Design review of a minibinder against TabA

The target was the toxin-antitoxin biofilm protein TabA from a Spirochaetales bacterium, or possibly one domain of it.

Target sequence: MLLDEYKDKDKSMIFDSLDKLPFYLQHLPSLQTVMDVLGKVDLLESSPGFHNTDNPLVRYNIIDYTSVDIRNPLEIHRREADVQIVLIGEELAITAPRSESVNAGPYDEQKDAAFFDCDATMQMTLRPGLFALFFPGEPHRGNIVLKQPTVCRKVVFKLTLATD

Starting binder sequence: MSEEEEIRELAEEVLEIIKEKLKKRPDDPEYRFLKFVIKIYERSGDDPREYLRILERLLARIEEAEQ

Predicted complex (target, then binder):
């Protein structure tokens, strides 16, 4: 049994409007913590960087950035799912099928990440009101210019799925 | 007035109904989440028709939660 890796590789990323986040609770109960943080915490006034929550399976990262036209490398995680929500600005996010991750570089245990170059097969616009959820093993990259370099803030929730 | 302005006025009416309902349970976790959702959509500058659809879905969720 792979206690430190996500076991259910049949699940696929979700891209939807933010108001529909509750419909996905039956897939991922930890989304309740995501909703609670979004409702309780003033994320626009939060400091950049990682923050803990009352749920040991959920933390979040506040990221201030300017979008850039750099589309590689993509990244994968082994233990955590990402819920990515743009709070200010807009970005392009890209993804590829899990099968593309066979060429991933060395896995960084502390970041729960590995990186590699590949051609993305899907892209989506992330802007306020939308969310993207990437499961472990799914290649993704964000912070990409949509129309022009844009100053942005986003929150990325990390949901630990690789447990007993 | 234009169709777009009529839609914005209807959206404002639905929004006020939502805001009054949300005041009744200010500490409810779902109501707090819905307040955040409204706040973020107000900033987006999206299509007025899509904004109205979102507000109508939010009102339906609130009414479901009141049962």
């Amino acid at each position: 049994m792979l206690l430190d890796e996500y076991k259910d590789k049949d699940k696929s990323m979700i891209f939807d409007s933010l108001d529909k986040l509750p419909f996905y609770l039956q897939h991922l109960p930890s989304l309740q913590t995501v909703m609670d943080v979004l409702g309780k915490v003033d994320l626009l006034e939060s400091s950049p960087g990682f923050h803990n929550t009352d749920n040991p399976l959920v933390r979040y990262n506040i990221i201030d950035y300017t979008s850039v036209d750099i589309r590689n490398p993509l990244e994968i995680h082994r233990r955590e799912a990402d819920v990515q929500i743009v709070l200010i600005g807009e970005e392009l996010a890209i993804t590829a099928p899990r099968s593309e991750s066979v060429n991933a570089g060395p896995y960084d245990e502390q970041k729960d990440a590995a990186f590699f170059d590949c051609d993305a097969t899907m892209q989506m616009t992330l802007r306020p009101g939308l969310f993207a959820l990437f499961f472990p093993g799914e290649p993704h990259r964000g912070n990409i210019v949509l129309k022009q370099p844009t100053v942005c803030r986003k929150v990325v929730f990390k949901l630990t799925l690789a447990t007993d | 007035m234009s169709e777009e302005e009529e839609i914005r006025e209807l959206a404002e009416e639905v929004l006020e109904i939502i805001k009054e309902k949300l005041k009744k349970r200010p500490d409810d976790p779902e109501y707090r989440f819905l307040k955040f959702v409204i706040k973020i959509y107000e900033r987006s500058g999206d299509d007025p028709r899509e904004y109205l659809r979102i507000l109508e879905r939010l009102l339906a969720r609130i009414e479901e939660a009141e049962q």

All structures and binding effects described here were inferred by computation, and none was observed in an experiment.

Round 1 made two mutations in the binder's second helix, Y41H and S44G. Tyr41 had hydrogen bonded to target Asp19 and to the backbone of Leu18 and Gly129, and it also rested against Gly129. Binder Ser44 had only grazed target Pro128. The pair came out ahead of the starting design in the prediction and became the reference, the design on which further mutations were made. His41 kept just a light touch on target Gly129, and Gly44 had no lasting contact. The contacts did not explain the gain, since hydrogen bonds were lost. Smaller side chains may have let the helix settle more comfortably.

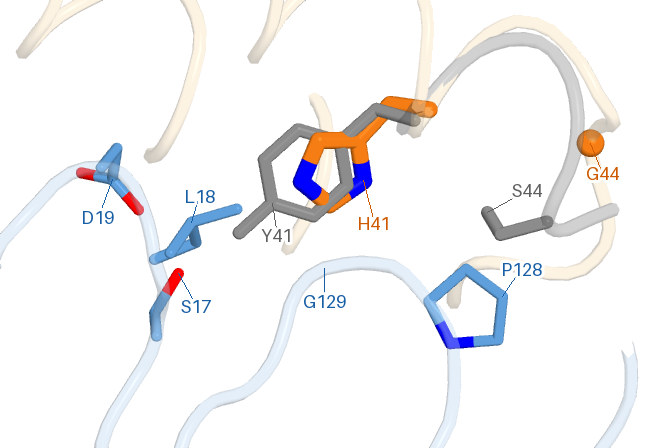
Y41H and S44G are shown near target Leu18, Asp19, Pro128 and Gly129, with old side chains in gray, new ones in orange and target residues in blue. Dashes in these pictures mark polar contacts in a single prediction; the text follows the consensus of the predictions, so the two can differ.

Round 2 combined F33L and R43H, also in the second helix. Phe33 had lain against a hydrophobic patch of target Leu21, Pro22, Met35 and Leu38, and Arg43 against target Pro128. Predicted binding was weaker, and the reference was kept. Leu33 lost target Leu21 and met Asp19, while His43 touched target Leu44 in place of Pro128. Other contacts shifted too: binder Glu30 reached target Pro22, and binder Ile40 and Ile54 left target Leu18 and Asp19, respectively. Leucine probably filled the patch less well than the aromatic ring, although either mutation could have caused the loss.

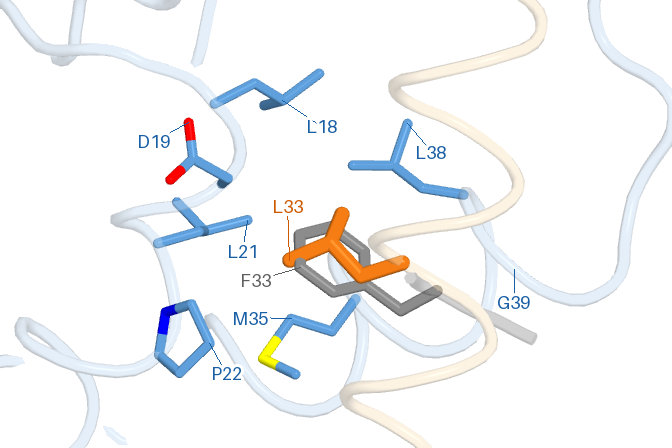
F33L is shown with target Asp19, Leu21, Pro22, Met35 and Leu38.

Round 3 tested I40M alone. In the reference, this second-helix isoleucine touched target Leu18 and Pro128. Computed binding went up, and the variant became the reference. Met40 held both neighbors and also reached target Leu87. New hydrogen bonds joined binder Arg32 to the backbone of target Gly39, and binder His41 to target Ser17. The longer, unbranched methionine likely fitted this nonpolar surface better, and it may have eased the surrounding residues into place.

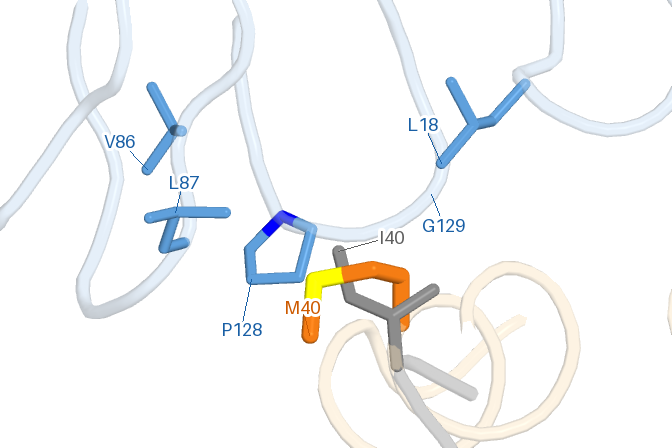
I40M is shown among target Leu18, Val86, Leu87, Pro128 and Gly129.

Round 4 paired H41T with R61V. His41 had hydrogen bonded to target Ser17 and leaned on Gly129, while Arg61, in the binder's third helix, lay against target Pro22. Predicted binding was about the same, so the reference stood. Thr41 scarcely reached target Gly129, and Val61 made no consistent contact. Neither old side chain seemed essential, unless the two mutations had opposing effects that cancelled.

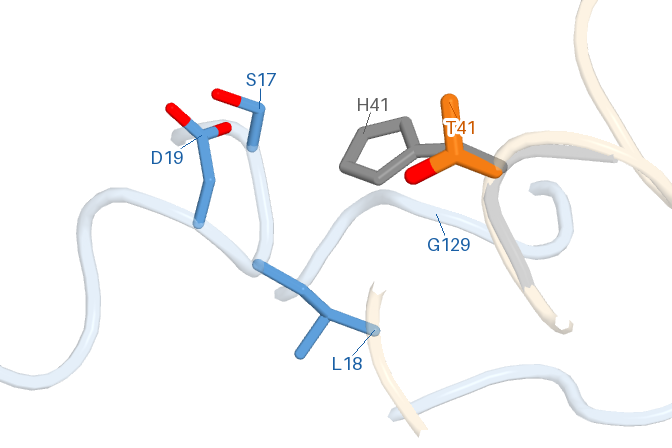
H41T is shown beside target Ser17, Leu18, Asp19 and Gly129.

Round 5 brought together E30F, H41T and R61Q. Glu30, in the second helix, had no regular partner on the target. His41 still engaged target Ser17 and Gly129, and Arg61 target Pro22. This design came out ahead in the prediction, and all three mutations were carried into the reference. Phe30 settled on target Pro22 and Met35, and Gln61 hydrogen bonded to the backbone of target Asp19 and touched Phe23. Thr41 again only brushed target Gly129. Because round 4 had also contained H41T, the gain more likely came from wider aromatic cover of the hydrophobic patch, from the glutamine's new contacts, or from both.

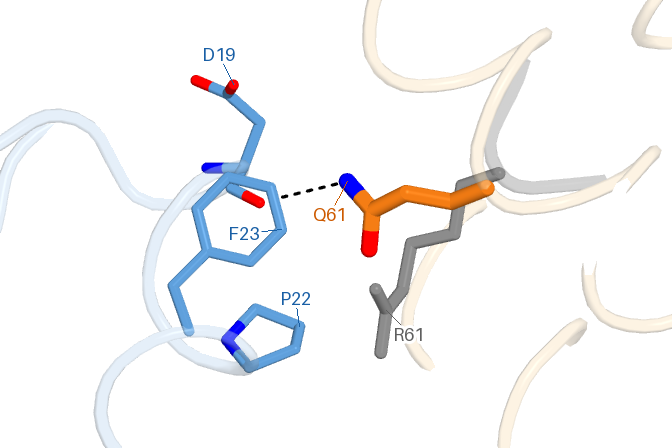
R61Q is shown with target Asp19, Pro22 and Phe23.

Round 6 introduced R32K and E42Q in the second helix. Arg32 had sat against target Gly39 and hydrogen bonded to the backbone of Gly39 and Lys40, whereas Glu42 had no stable contact. Computed binding held level, and neither mutation was kept. Lys32 stayed against target Gly39 without the hydrogen bonds, and Gln42 remained off the interface. Those bonds may have been worth little, as is common where water can satisfy the same groups.

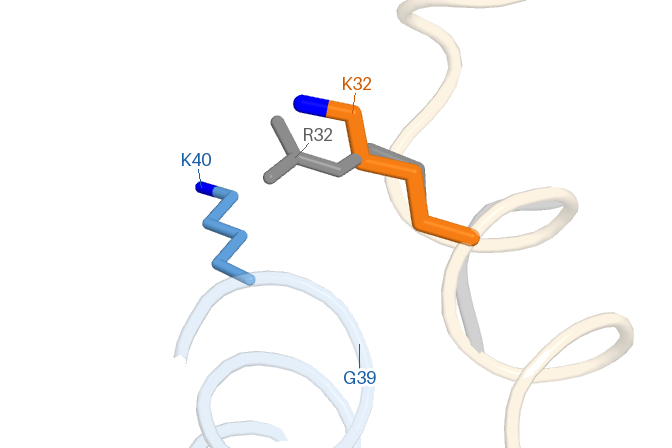
R32K is shown next to target Gly39 and Lys40.

Round 7 made the single mutation Y51F, at a third-helix position with no persistent target contact. The prediction was essentially unchanged, and the reference kept its tyrosine. Phe51 did not engage the target either, which suggested that the missing hydroxyl had played no part in the interface.

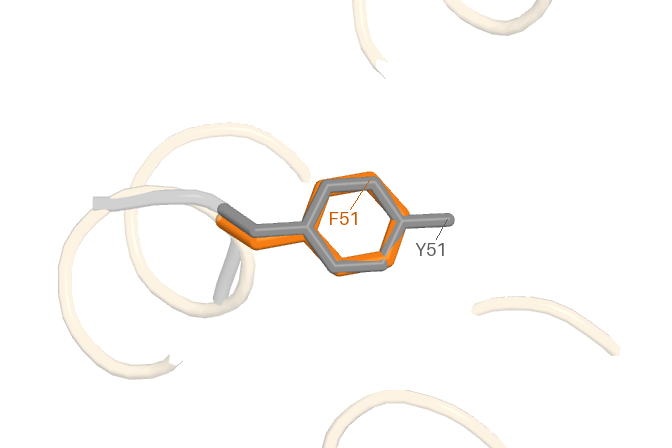
Y51F is shown with no target residue near enough to be drawn.

Round 8 replaced two binder arginines through R43G and R57M. Arg43 had hydrogen bonded to the backbone of target Leu87 and rested on Pro128. Arg57, in the third helix, had formed a salt bridge with target Asp19 while lying against the similarly charged Lys20. Computed binding went down, and both arginines stayed. Gly43 lost hold of the target, and Met57 touched target Asp19 and Phe23 but had no charge to pair. Binder Gln61 also left Phe23. Binder Arg53 took over the salt bridge and hydrogen bonded to target Ser17, though it too came close to Lys20. This substitute apparently did not cover the combined losses at positions 43 and 57.

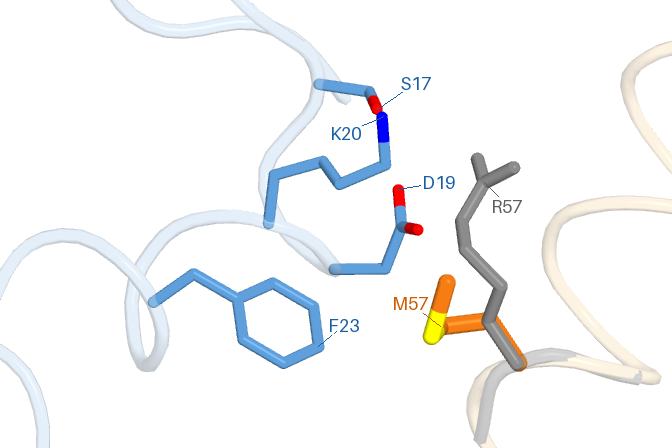
R57M is shown with target Ser17, Asp19, Lys20 and Phe23.

Round 9 tried F33L with K39Y, both in the second helix. Phe33 had covered target Leu21, Pro22, Met35 and Leu38, and Lys39 had just skimmed target Leu44. The design fell far behind in the prediction and was dropped. Leu33 retained only target Met35 and Leu38, and binder Phe30 lost Met35, although Tyr39 now lay against target Leu44. Both designs with F33L had lost contact with target Leu21 and fared worse. That pointed to a need for the larger ring, though the mutation was not isolated in either.

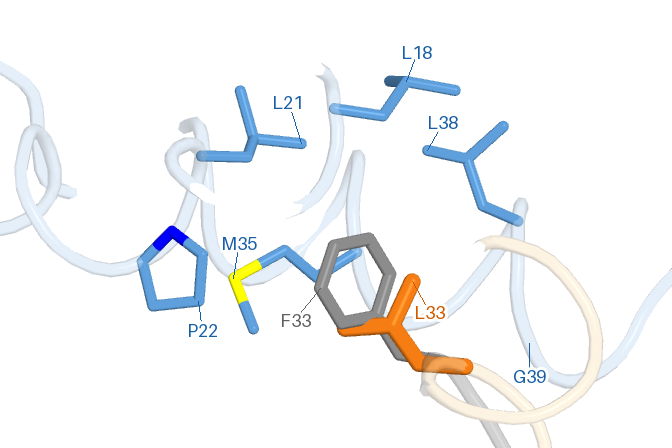
F33L is shown against target Leu18, Leu21, Pro22, Met35 and Leu38.

Round 10 combined F36M in the second helix with L58F in the third. Phe36 had contacted target Leu18, Leu38 and Leu87, and Leu58 had touched target Asp19. Predicted binding was much weaker, leaving the reference in place. Met36 reached only target Leu38. Phe58 stayed on target Asp19, but binder Gln61 lost its backbone hydrogen bond to that residue and its contact with target Phe23. Methionine probably could not span the target's leucines as the broad ring had, and extra bulk at position 58 may have displaced the glutamine.

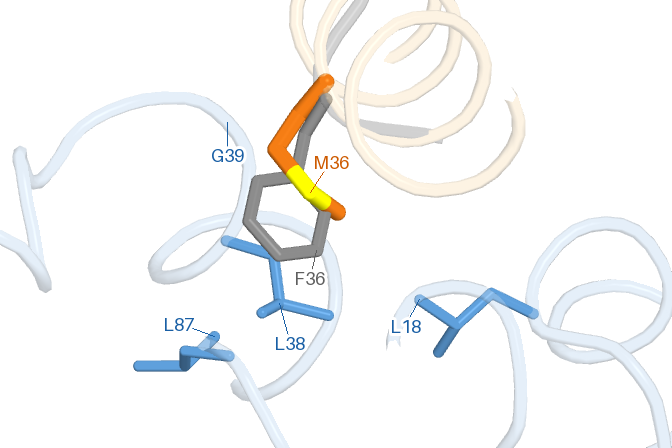
F36M is shown among target Leu18, Leu38, Gly39 and Leu87.

Round 11 made R32K, D47P and I54V. Arg32 had bonded to the target backbone at Gly39 and Lys40, Asp47 sat in a binder loop without a regular target contact, and Ile54, in the third helix, touched target Asp19. The variant drew level in the prediction and was not adopted. Lys32 kept only its contact with target Gly39, Pro47 stayed clear of the target, and Val54 still reached Asp19. The packing was largely preserved, which probably accounted for the tie.

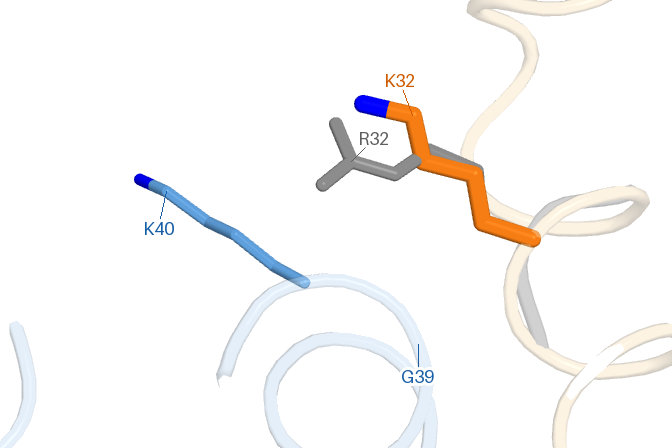
R32K is shown alongside target Gly39 and Lys40.

Round 12 placed K19L in the binder's first helix, D46P in a loop and E64A in the third helix. None of the old residues had a sustained contact with the target. Computed binding hardly moved, and the reference was retained. Pro46 came into glancing contact with target Arg127, while binder Leu19 and Ala64 stayed uninvolved. These positions seemed too peripheral for the mutations to matter.

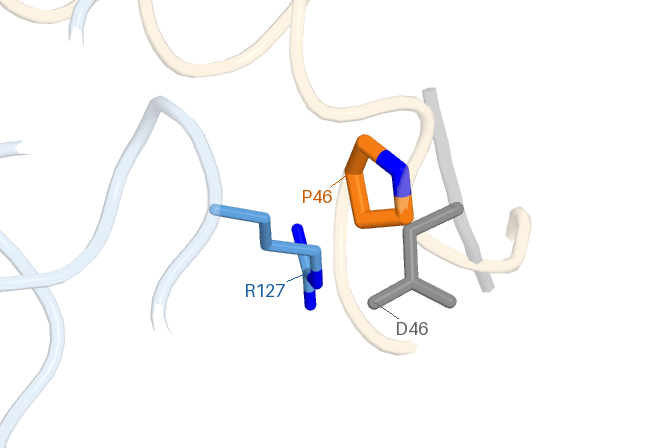
D46P is shown near target Arg127.

Round 13 introduced F30P, R43F and Q61I. Phe30 had covered target Pro22 and Met35. Arg43 had engaged target Pro128 and the Leu87 backbone, and Gln61 target Phe23 and the Asp19 backbone. Computed binding went down sharply, and the mutations were discarded. Pro30 made no lasting contact, Phe43 kept only target Pro128, and Ile61 hardly reached target Asp19. The nonpolar side chains could not replace the hydrogen bonds, and proline may have disturbed the helix as well as uncovering the patch. The shares of these effects could not be separated.

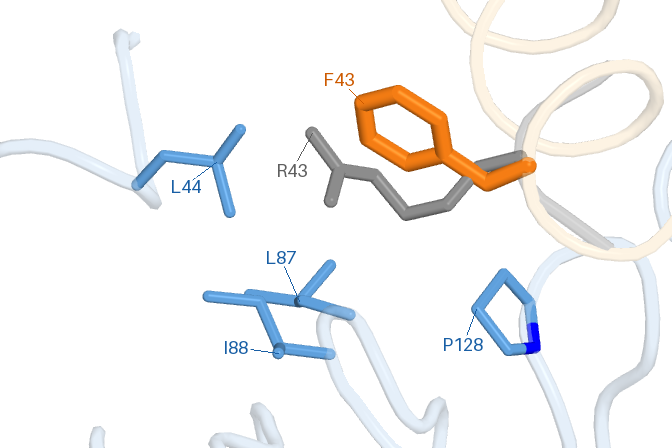
R43F is shown with target Leu44, Leu87, Ile88 and Pro128.

Round 14 paired R32K with R49T. Arg32 had hydrogen bonded to the backbone of target Gly39 and Lys40, while Arg49, in the third helix, had no steady partner on the target. Predicted binding was neither clearly stronger nor weaker, so the reference remained. Lys32 rested on target Gly39, and Thr49 stayed off the interface. Together with rounds 6 and 11, this suggested that lysine served about as well as arginine at position 32.

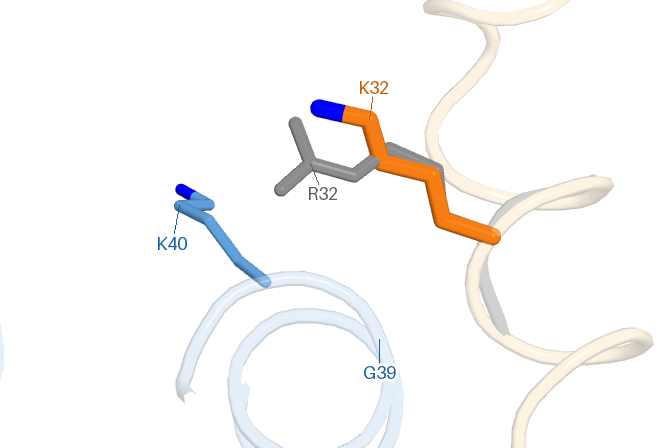
R32K is shown with Gly39 and Lys40 of the target.

Round 15 tested I54V by itself, shortening a side chain that lay against target Asp19. There was no appreciable change in computed binding, and isoleucine was kept. Val54 made the same contact, so the extra carbon appeared dispensable, in agreement with round 11.

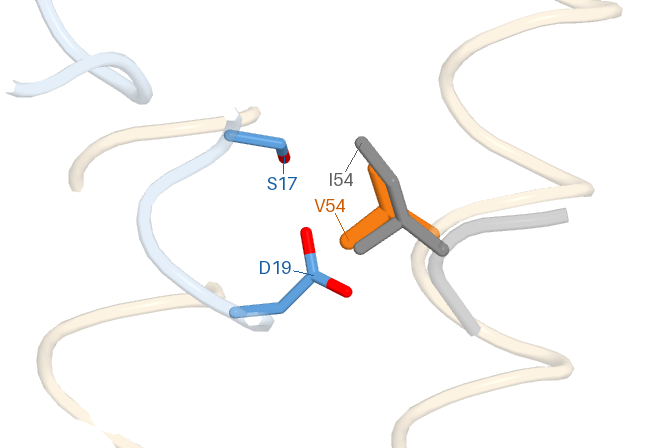
I54V is shown beside target Ser17 and Asp19.

Round 16 combined G44E, R57K and L58M. Gly44 had lightly touched target Arg127 and Pro128, Arg57 had paired with target Asp19 beside Lys20, and Leu58 had rested on the same aspartate. The variant came out far behind in the prediction and was set aside. Lys57 touched target Lys20 but formed no salt bridge, and neither Glu44 nor Met58 held a contact. Positive charge alone thus did not preserve the link to Asp19 in this design. Arginine's reach and forked tip may have mattered, though the other mutations could also have moved the helices.

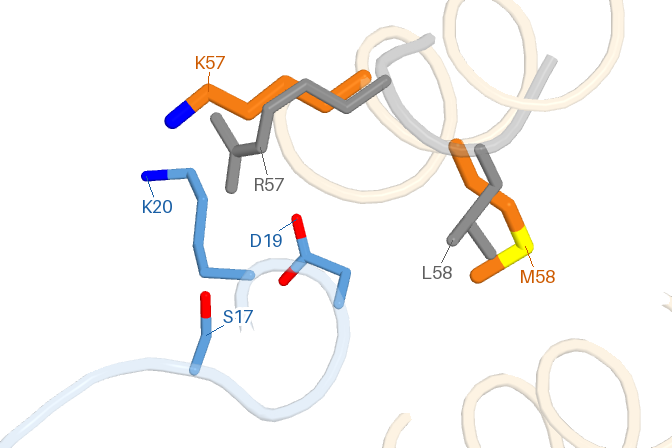
R57K and L58M are shown with target Ser17, Asp19 and Lys20.

Round 17 made K39L and L58R. Lys39 had grazed target Leu44, and Leu58 had lain against target Asp19. Predicted binding was far weaker, and the reference stood. Leu39 lost touch with the target, and Arg58 contacted Asp19 without forming a salt bridge. Binder Phe30 came away from target Pro22 and Met35, and binder Arg57 from target Lys20. A long, charged side chain at position 58 may have upset how the helices sat on the target, but a contribution from K39L could not be excluded.

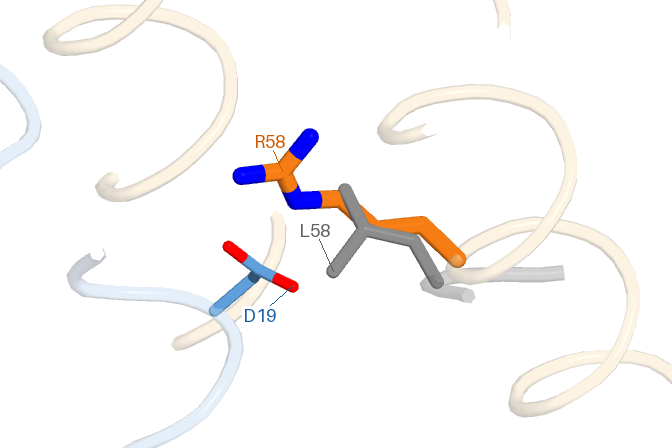
L58R is shown next to target Asp19.

The best design overall was the one from round 5, which differed from the start by E30F, I40M, Y41T, S44G and R61Q. Its predicted binding was far stronger than that of the starting design, and its interface was modelled with confidence.

Final binder sequence: MSEEEEIRELAEEVLEIIKEKLKKRPDDPFYRFLKFVIKMTERGGDDPREYLRILERLLAQIEEAEQ

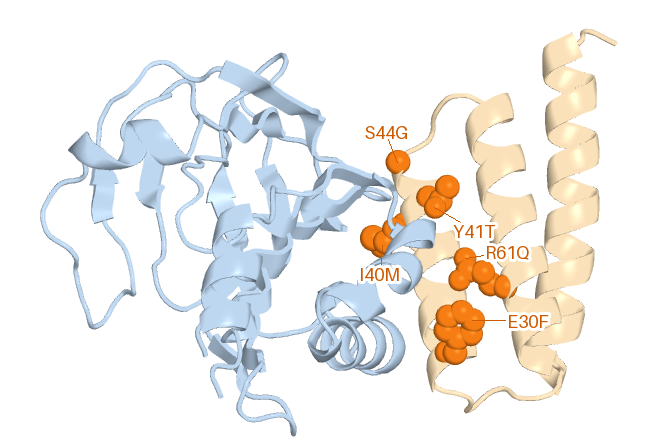
The whole final complex is shown with the target in pale blue, the binder in pale orange and the side chains that differ from the start as orange spheres.

The predictions favored a row of large hydrophobic side chains on the binder's second helix. Phe30 and Phe33 covered the target patch around Pro22 and Met35, Phe36 spanned target Leu18, Leu38 and Leu87, and Met40 joined target Leu18, Leu87 and Pro128. Around this core, they favored polar side chains able to reach specific partners: Arg43 for the backbone of target Leu87, Arg57 for the charge of target Asp19, and Gln61 for that aspartate's backbone. Binder Leu58 and either isoleucine or valine at position 54 completed the packing around Asp19. Small residues suited binder positions 41 and 44, and position 32 accepted arginine or lysine.

The predictions disfavored designs that gave up the binder's aromatic rings at positions 30, 33 or 36, or replaced Arg43, Arg57 or Leu58, while mutations away from the interface brought no gain. Only the benefit of Met40 was shown by a single mutation. Every loss came from combined mutations, so the case for each of those other residues remained an inference.